# Design review: a minibinder for an Xre/MbcA/ParS-like antitoxin domain

The target is an antitoxin Xre/MbcA/ParS-like toxin-binding domain-containing protein from Cyclobacteriaceae.

Target sequence: MAYASKKYSFPSRLTESQGISSFQEGREEYYFFKQDLGYATVAEPLLVEERFRLSETMVLFDYFQYTQAEIAVLMEVDPSTLVRWKKDDRLLTKLLTKSIKDMDKIVAKGIRIFGSEELFSTWLHTINEALGAQKPVDILLHPRGIDLVDQALDAMSWGTVF

Starting binder: SREEMIEKLIERIEKVLEYIEEVAKEIKEIQEEIAKVSPSDSEEIEKLREKLKKKQDKFKVLTMQLKQLLLRLLFVMSQ

Modelled complex:
């Protein structure tokens, strides 16, 4: 059975009282994967190394509108391996988990800069001349791509300092 | 070199202006399509308004890119 990627729709993720304005004021570091230790309150005296299960990451990849082939590139596996990982809900490595959390920091920053999920998604999917005429979402698939997109976002906010 | 950076920035600005012109033309075309549709055909109007919104968002993103490149050019020229 093949897993089908659900196309991301842009309903408000936040209630009216918790809308995009509230998110921007809160200066949250993550957007989809909050720094939430609710499951870890039982193990508070222990350091719990955070590793995502593959299923937990799909909301981010749906937002980016990545195909299965693109997800396989990001995970550095063959597409057939990704199918198996989806079947057993593979526990990702610490390094891959860290990279995915860093991608979510990009989302939090981008939505704060652009003011909406939809507008930031448009920026992600628009050819950016400062990034070598590539879409930022495609840059994020490459090794150092997170840093490059982060720098591009900083340049956007630097231009609004007046 | 400073001269080479300025030339490259100008080239990038010209490319973004081309993209802006293309999107502006598409926006005008969609607005003209909306004007031709019967006001009672609410399904077609909604479809066209969604298409228009996507192009308007792309226009906003491109103008923000242009602003960034222009500020970068001014910075390099002030060095």
């Amino acid at each position: 059975m093949a897993y089908a990627s659900k196309k991301y729709s842009f309903p408000s993720r936040l209630t009216e009282s918790q809308g995009i304005s509230s998110f921007q004021e809160g200066r949250e570091e993550y957007y989809f994967f909050k720094q939430d230790l609710g499951y870890a309150t039982v193990a508070e005296p222990l350091l719990v190394e955070e590793r995502f299960r593959l299923s937990e990451t799909m909301v981010l990849f749906d937002y980016f509108q990545y195909t299965q082939a693109e997800i396989a590139v990001l995970m550095e596996v063959d597409p057939s391996t990704l199918v198996r990982w989806k079947k057993d809900d593979r526990l990702l490595t610490k390094l891959l988990t860290k990279s995915i959390k860093d991608m979510d920091k990009i989302v939090a920053k981008g939505i704060r800069i652009f003011g909406s999920e939809e507008l930031f998604s448009t920026w992600l999917h628009t050819i950016n001349e400062a990034l070598g005429a590539q879409k930022p979402v495609d840059i994020l698939l490459h090794p150092r791509g997170i840093d490059l997109v982060d720098q591009a976002l900083d340049a956007m906010s630097w231009g609004t300092v007046f | 070199s400073r001269e080479e950076m300025i030339e490259k920035l100008i080239e990038r600005i010209e490319k973004v202006l081309e993209y802006i012109e293309e999107v502006a033309k598409e926006i005008k075309e969609i607005q003209e399509e909306i004007a031709k549709v019967s006001p009672s055909d609410s399904e077609e109007i909604e479809k066209l308004r969604e298409k228009l919104k996507k192009k308007q968002d792309k226009f906003k993103v491109l103008t923000m890119q242009l602003k960034q490149l222009l500020l970068r050019l001014l910075f390099v020229m002030s060095q």

Every structure and change in binding described here is a computational prediction, and none has been measured.

## Round 1: V61S

Were the binder to take on V61S, the predicted result would be a large loss of binding. Val61, on the binder's second helix, rests against the target's Thr122, Trp123 and Thr126. With serine there, the model cannot place the binder reliably. Serine is smaller and polar, so it probably leaves the tryptophan and the threonine methyl groups without a nonpolar partner. The starting design remains the parent.

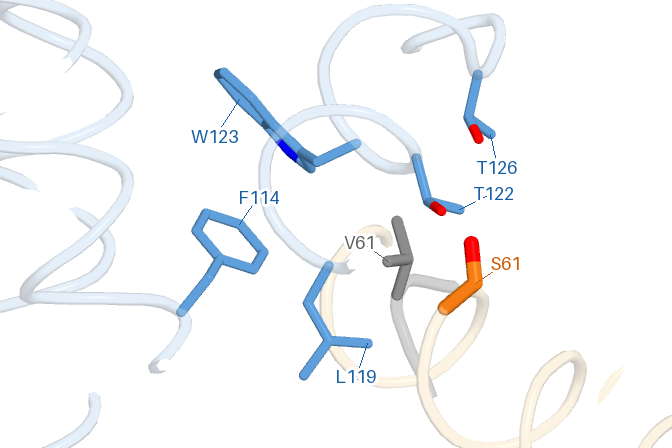
V61S near target Phe114, Leu119, Thr122, Trp123 and Thr126, with the old side chain gray, the new one orange and the target's residues blue. Here and below, any dashes link polar atoms that lie close in one sampled model; the text counts only contacts that most of the models share.

## Round 2: Q68V

With Q68V in place, predicted binding rises sharply. Gln68, on the second helix, lies against the target's Ala155 and Met156, and valine keeps the same partners. The gain therefore seems to come from a better chemical match. Burying a glutamine amide against nonpolar side chains means stripping away its water with little in return, whereas valine is compact and hydrophobic. The Q68V design becomes the parent.

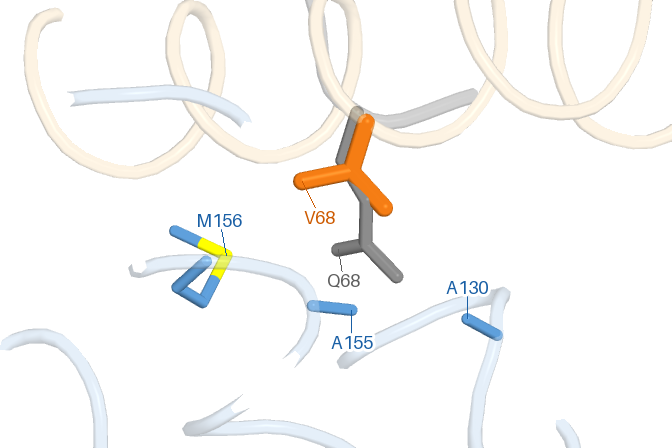
Q68V beside target Ala130, Ala155 and Met156.

## Round 3: K15R

If K15R were made, binding would probably be about the same. Lys15, on the first helix, leans against Glu129 in a target loop. Arginine keeps that contact and adds a salt bridge to the glutamate. An ion pair exposed to water often earns little, which may be why this one brings no clear benefit. The parent keeps Lys15.

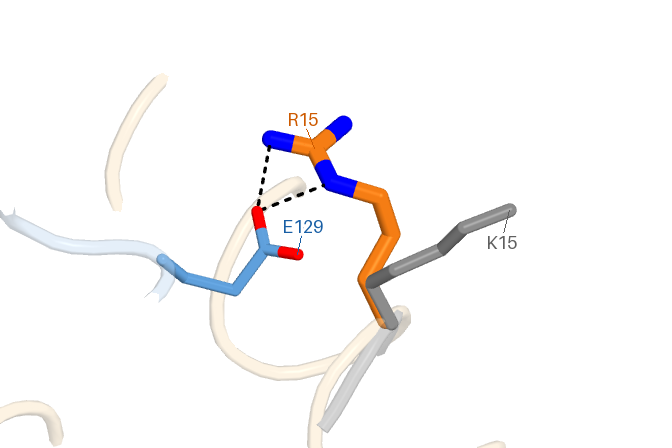
K15R and target Glu129.

## Round 4: V61M

Were the binder to take on V61M, the model would expect much weaker binding. Valine's fit against the target's Thr122, Trp123 and Thr126 gives way to a complex with no dependable arrangement. Methionine is nonpolar, so hydrophobicity alone is not enough here. Taken with serine, the result suggests a site that selects for size and shape. Val61 stays.

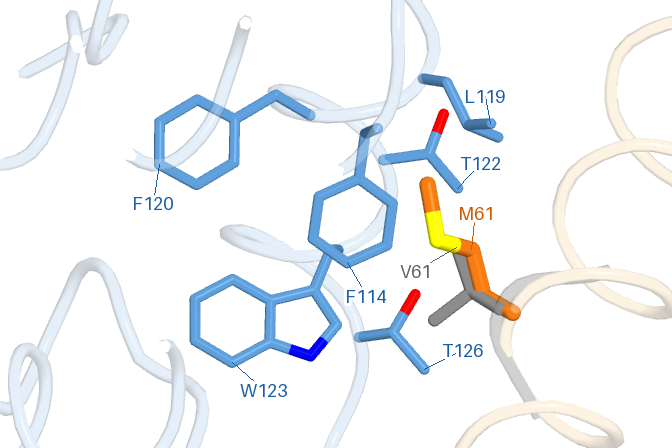
V61M, with the variant laid onto the earlier design's pose, among target Phe114, Leu119, Phe120, Thr122, Trp123 and Thr126.

## Round 5: E50M

With E50M in place, computed binding stays about level. Position 50 lies on the second helix, and neither glutamate nor methionine makes a lasting contact with the target from there. A hydrophobic side chain presumably has little to offer when it has no surface to cover. The substitution is not carried forward.

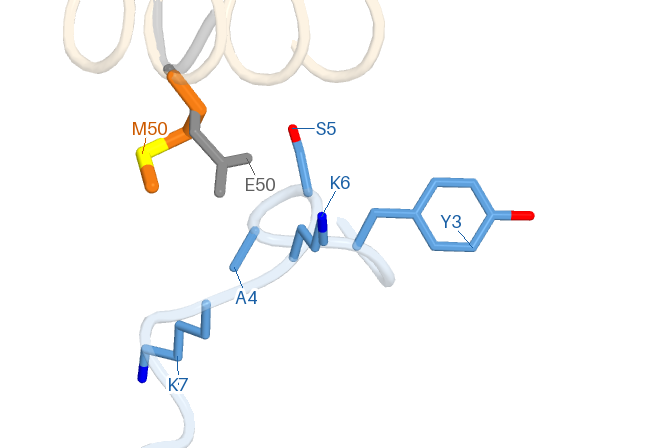
E50M with target Tyr3, Ala4, Ser5, Lys6 and Lys7.

## Round 6: V61L

If V61L were made, binding would probably be severely compromised. The parent's valine sits against the target's Thr122, Trp123 and Thr126, while the leucine variant cannot be positioned with any certainty. Leucine is only one carbon larger, but it branches farther from the backbone. The likely reading is that the helix lies too close to the target to accommodate that reach. The parent is unchanged.

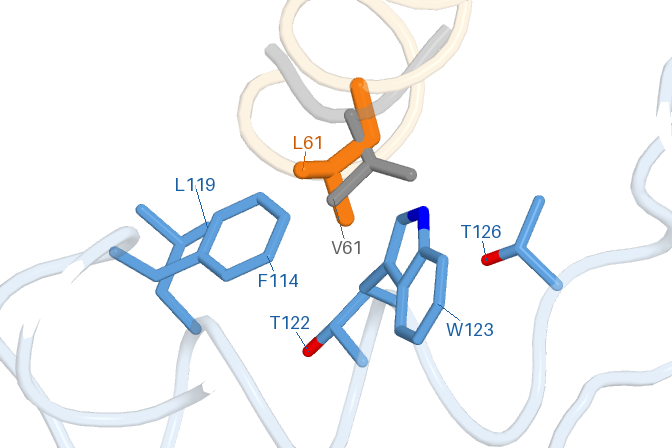
V61L among target Phe114, Leu119, Thr122, Trp123 and Thr126.

## Round 7: E50Q

Were the binder to take on E50Q, the prediction would be essentially no change in binding. Glutamine removes the charge while keeping nearly the same shape, and like glutamate it finds no regular partner on the target. Acidic, neutral polar and nonpolar side chains all fare alike, which suggests that position 50 contributes little. Glu50 is retained.

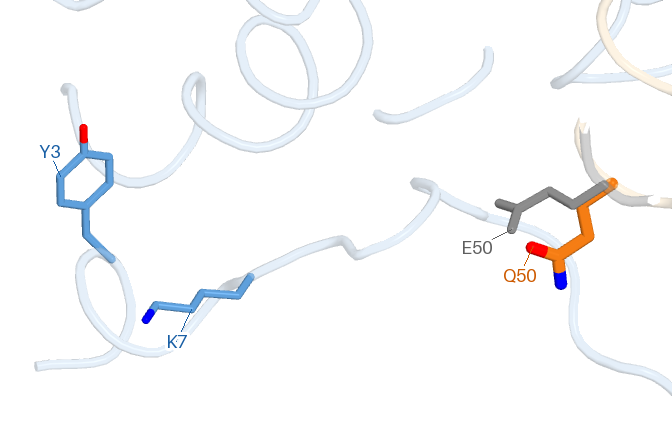
E50Q with target Tyr3 and Lys7.

## Round 8: D57L

With D57L in place, predicted binding rises. Asp57, one helical turn from Val61, touches the target's Leu119 and Thr122. Leucine keeps Thr122 and exchanges Leu119 for Glu118. Elsewhere, the binder's Lys58 comes to rest against target Thr126, while its Gln65 loses a hydrogen bond to the backbone of target Ile127.

Leucine can cover the carbon-rich parts of the glutamate and threonine. It also removes a negative charge that lies near Glu118 in the starting model, and either effect could account for the gain. D57L joins Q68V in the parent.

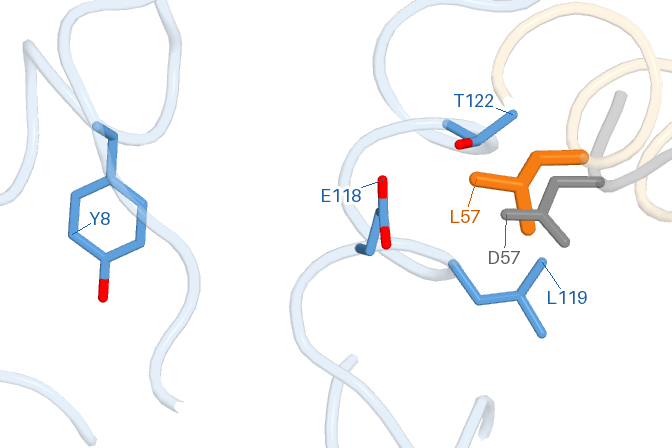
D57L with target Tyr8, Glu118, Leu119 and Thr122.

## Round 9: K54Q

If K54Q were made, binding would probably be little affected. Lys54, on the second helix, has no persistent partner on the target in this parent. Glutamine forms a hydrogen bond to target Glu118, but at the edge of the interface such a bond may simply replace one to water. The parent keeps Lys54.

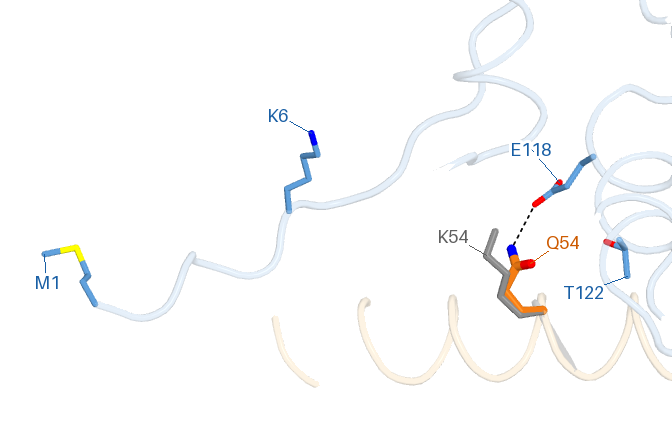
K54Q with target Met1, Lys6, Glu118 and Thr122.

## Round 10: L57H

Were the binder to take on L57H, the computed result would be a loss of binding. Histidine keeps leucine's contacts with the target's Glu118 and Thr122 and also reaches Leu119. However, the binder's Tyr19 parts from target Ile127, and its Lys58 from Thr126. The flat, polar ring probably suits this surface less well than leucine and disturbs the fit farther along. Leu57 stays.

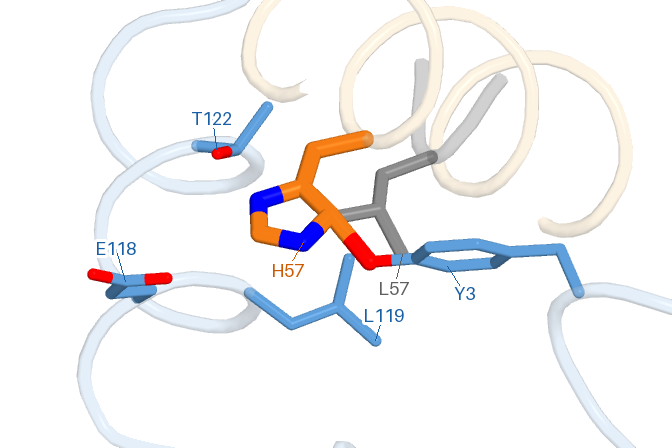
L57H with target Tyr3, Glu118, Leu119 and Thr122.

## Round 11: L62I

With L62I in place, modelled binding falls. Leu62, on the second helix, sits against the target's Thr126, which isoleucine only grazes. The contacts from binder Tyr19 to target Ile127 and from binder Lys58 to Thr126 also disappear. The two isomers are similarly hydrophobic, so shape is the likely cause: isoleucine carries its branch nearer the backbone and presents less bulk toward the threonine. The substitution is dropped.

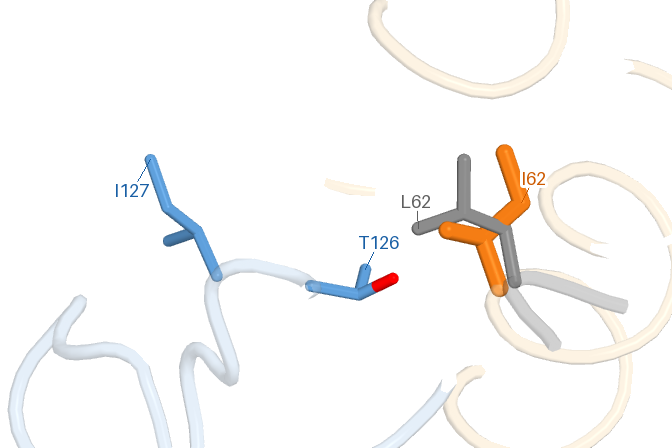
L62I beside target Thr126 and Ile127.

## Round 12: Q65E

If Q65E were made, binding would probably be compromised. Gln65, on the second helix, rests against the target's Asn128. Glutamate forms a hydrogen bond to that residue, and the binder's Val61 gains a contact with target Leu119, so the contacts alone do not explain the loss. One possibility is the cost of partly burying a negative charge near a loop that already carries Glu129. Gln65 is retained.

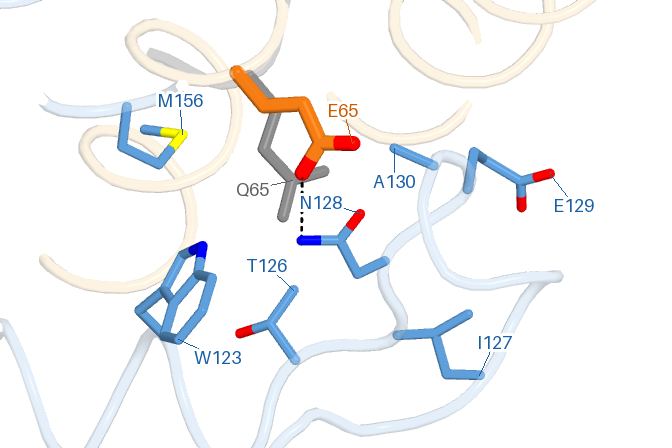
Q65E with target Trp123, Thr126, Ile127, Asn128, Glu129, Ala130 and Met156.

## Round 13: V61K

Were the binder to take on V61K, a steep loss of binding would be expected. Once again, replacing the valine that meets the target's Thr122, Trp123 and Thr126 leaves the model unsure where the binder sits. Lysine brings both length and charge to a site that appears to need a small hydrophobic side chain. Val61 remains in the parent.

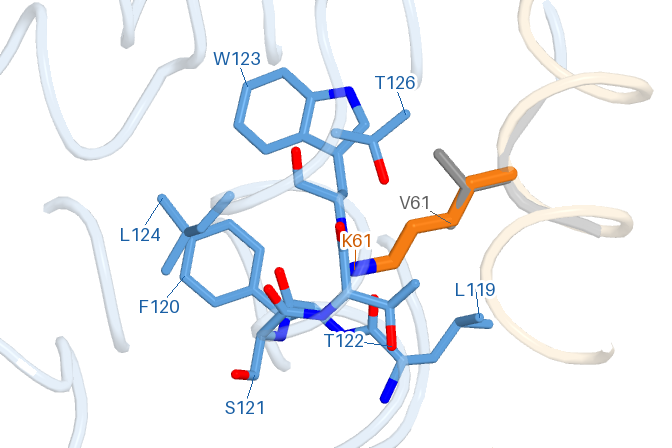
V61K, with the variant laid onto the earlier design's pose, among target Leu119, Phe120, Ser121, Thr122, Trp123, Leu124 and Thr126.

## Round 14: R12M

With R12M in place, predicted binding improves. Arg12, on the first helix, lies against the target's Glu129 without forming a salt bridge, and methionine touches the same residue. The contacts therefore offer no direct explanation. Methionine may supply the same slender, flexible reach without a charged group that must stay hydrated. R12M is carried forward with D57L and Q68V.

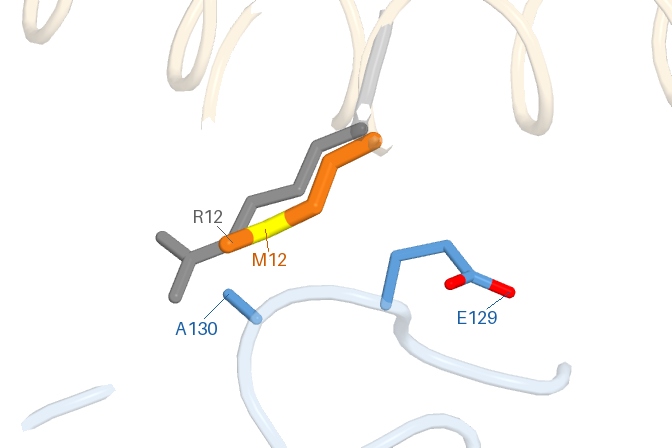
R12M beside target Glu129 and Ala130.

## Round 15: K54Q

If K54Q were made in the current parent, binding would probably be badly compromised. Here Lys54 lies near the target's Lys7, another positive charge, and glutamine makes no lasting contact at all. The binder settles in a different position, and its Lys67 loses a hydrogen bond to the backbone of target Gly159.

Removing a repulsion should help, so the local chemistry does not explain this result. The same substitution is predicted to be neutral in round 9, before R12M, and the loss more likely reflects the repositioning than a specific need for lysine. The parent keeps Lys54.

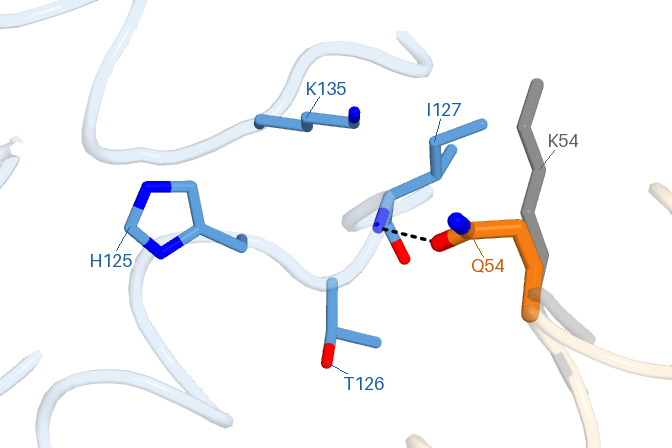
K54Q, with the old binder laid onto the new pose, alongside target His125, Thr126, Ile127 and Lys135.

## Round 16: L57D

Were the binder to take on L57D, the predicted result would be weaker binding. Leucine lies against the target's Glu118 and Thr122. The restored aspartate touches Leu119 and Thr122 and puts its negative charge close to Glu118. The binder's Glu50 is no longer near that glutamate, but this evidently does not compensate.

The reversal agrees with round 8. Since histidine also falls short, leucine's advantage probably involves its nonpolar bulk as well as the absence of an acid. Leu57 stays.

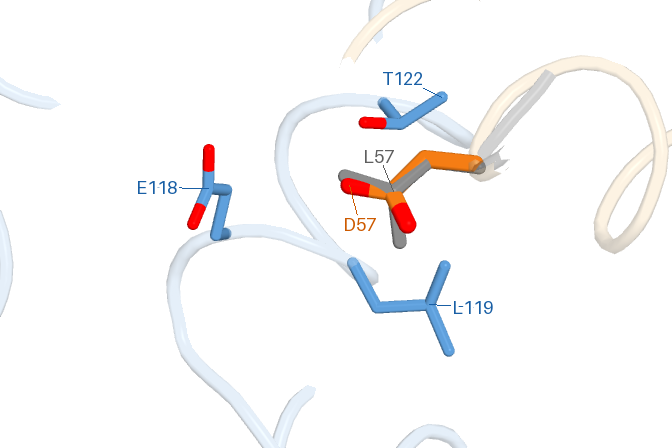
L57D with target Glu118, Leu119 and Thr122.

## Round 17: K60R

With K60R in place, computed binding holds roughly steady. Lys60, on the second helix, lies along the target's Leu119, and arginine does the same. The contact probably uses the hydrocarbon stem that both side chains share, leaving the charged tip with little influence. The substitution is not adopted.

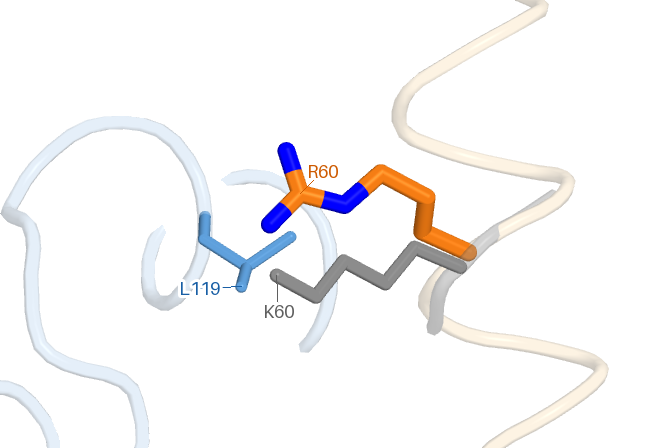
K60R and target Leu119.

## Round 18: M12L

If M12L were made, binding would probably be weakened. Both side chains touch the target's Glu129, so the contacts do not distinguish them. Leucine is shorter and branched, and it may follow the loop's surface less closely than methionine. Being nonpolar is apparently not sufficient at this position. Met12 is retained.

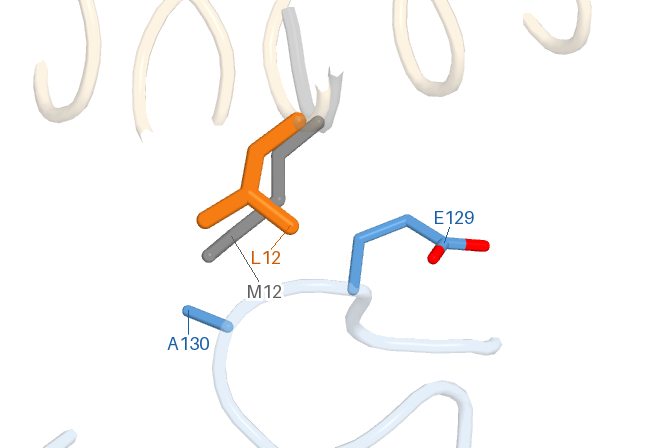
M12L beside target Glu129 and Ala130.

## The final design

The best design is the parent established in round 14, which carries R12M, D57L and Q68V. It is predicted to bind far better than the starting design, and its interface is modelled with confidence.

Final binder: SREEMIEKLIEMIEKVLEYIEEVAKEIKEIQEEIAKVSPSDSEEIEKLREKLKKKQLKFKVLTMQLKVLLLRLLFVMSQ

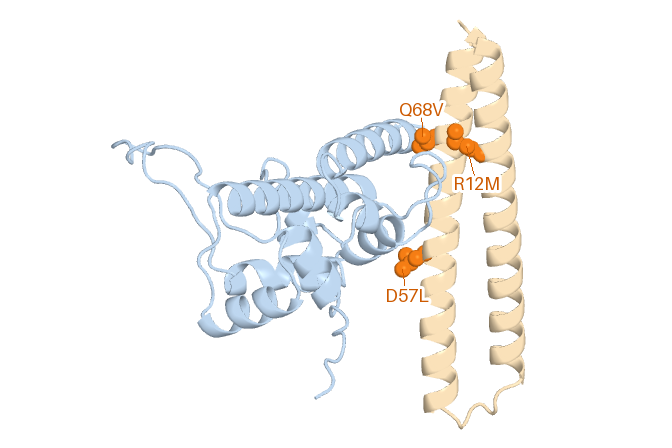
The whole final complex, with the target pale blue, the binder pale orange and the side chains that differ from the start as orange spheres.

## What this target wants from a binder

The predictions favor a snug, largely nonpolar face on the binder's second helix. Its most sensitive position is Val61, against the target's Thr122, Trp123 and Thr126, where serine, methionine, leucine and lysine all do far worse. They also favor compact valine at 68 against target Ala155 and Met156, leucine at 57 against Glu118 and Thr122, and leucine over isoleucine at 62 against Thr126. Neutral glutamine is preferred to glutamate at 65, while lysine and arginine serve equally at 60.

On the first helix, Met12, Lys15, Val16 and Tyr19 gather around the target's Glu129. Methionine is favored at 12 over both arginine and leucine, and position 15 accepts either lysine or arginine.

Several other contacts support the final model, though no substitution tests them. Binder Tyr19 hydrogen-bonds to target Glu129, Lys53 forms a salt bridge with Glu118, and Lys67 hydrogen-bonds to the backbone of Gly159 and Phe162. Binder Met64 covers target Phe114 and Met156, and Leu71 meets Trp158 and Phe162.

The predictions argue against changing the size of residue 61, placing acids at 57 or 65, and using histidine at 57. Position 50 appears tolerant, but glutamine at 54 is best avoided in the final design. Added hydrogen bonds and salt bridges bring no predicted gain in these rounds, and each improvement comes from replacing a polar or charged residue already touching the target with a nonpolar one of suitable shape.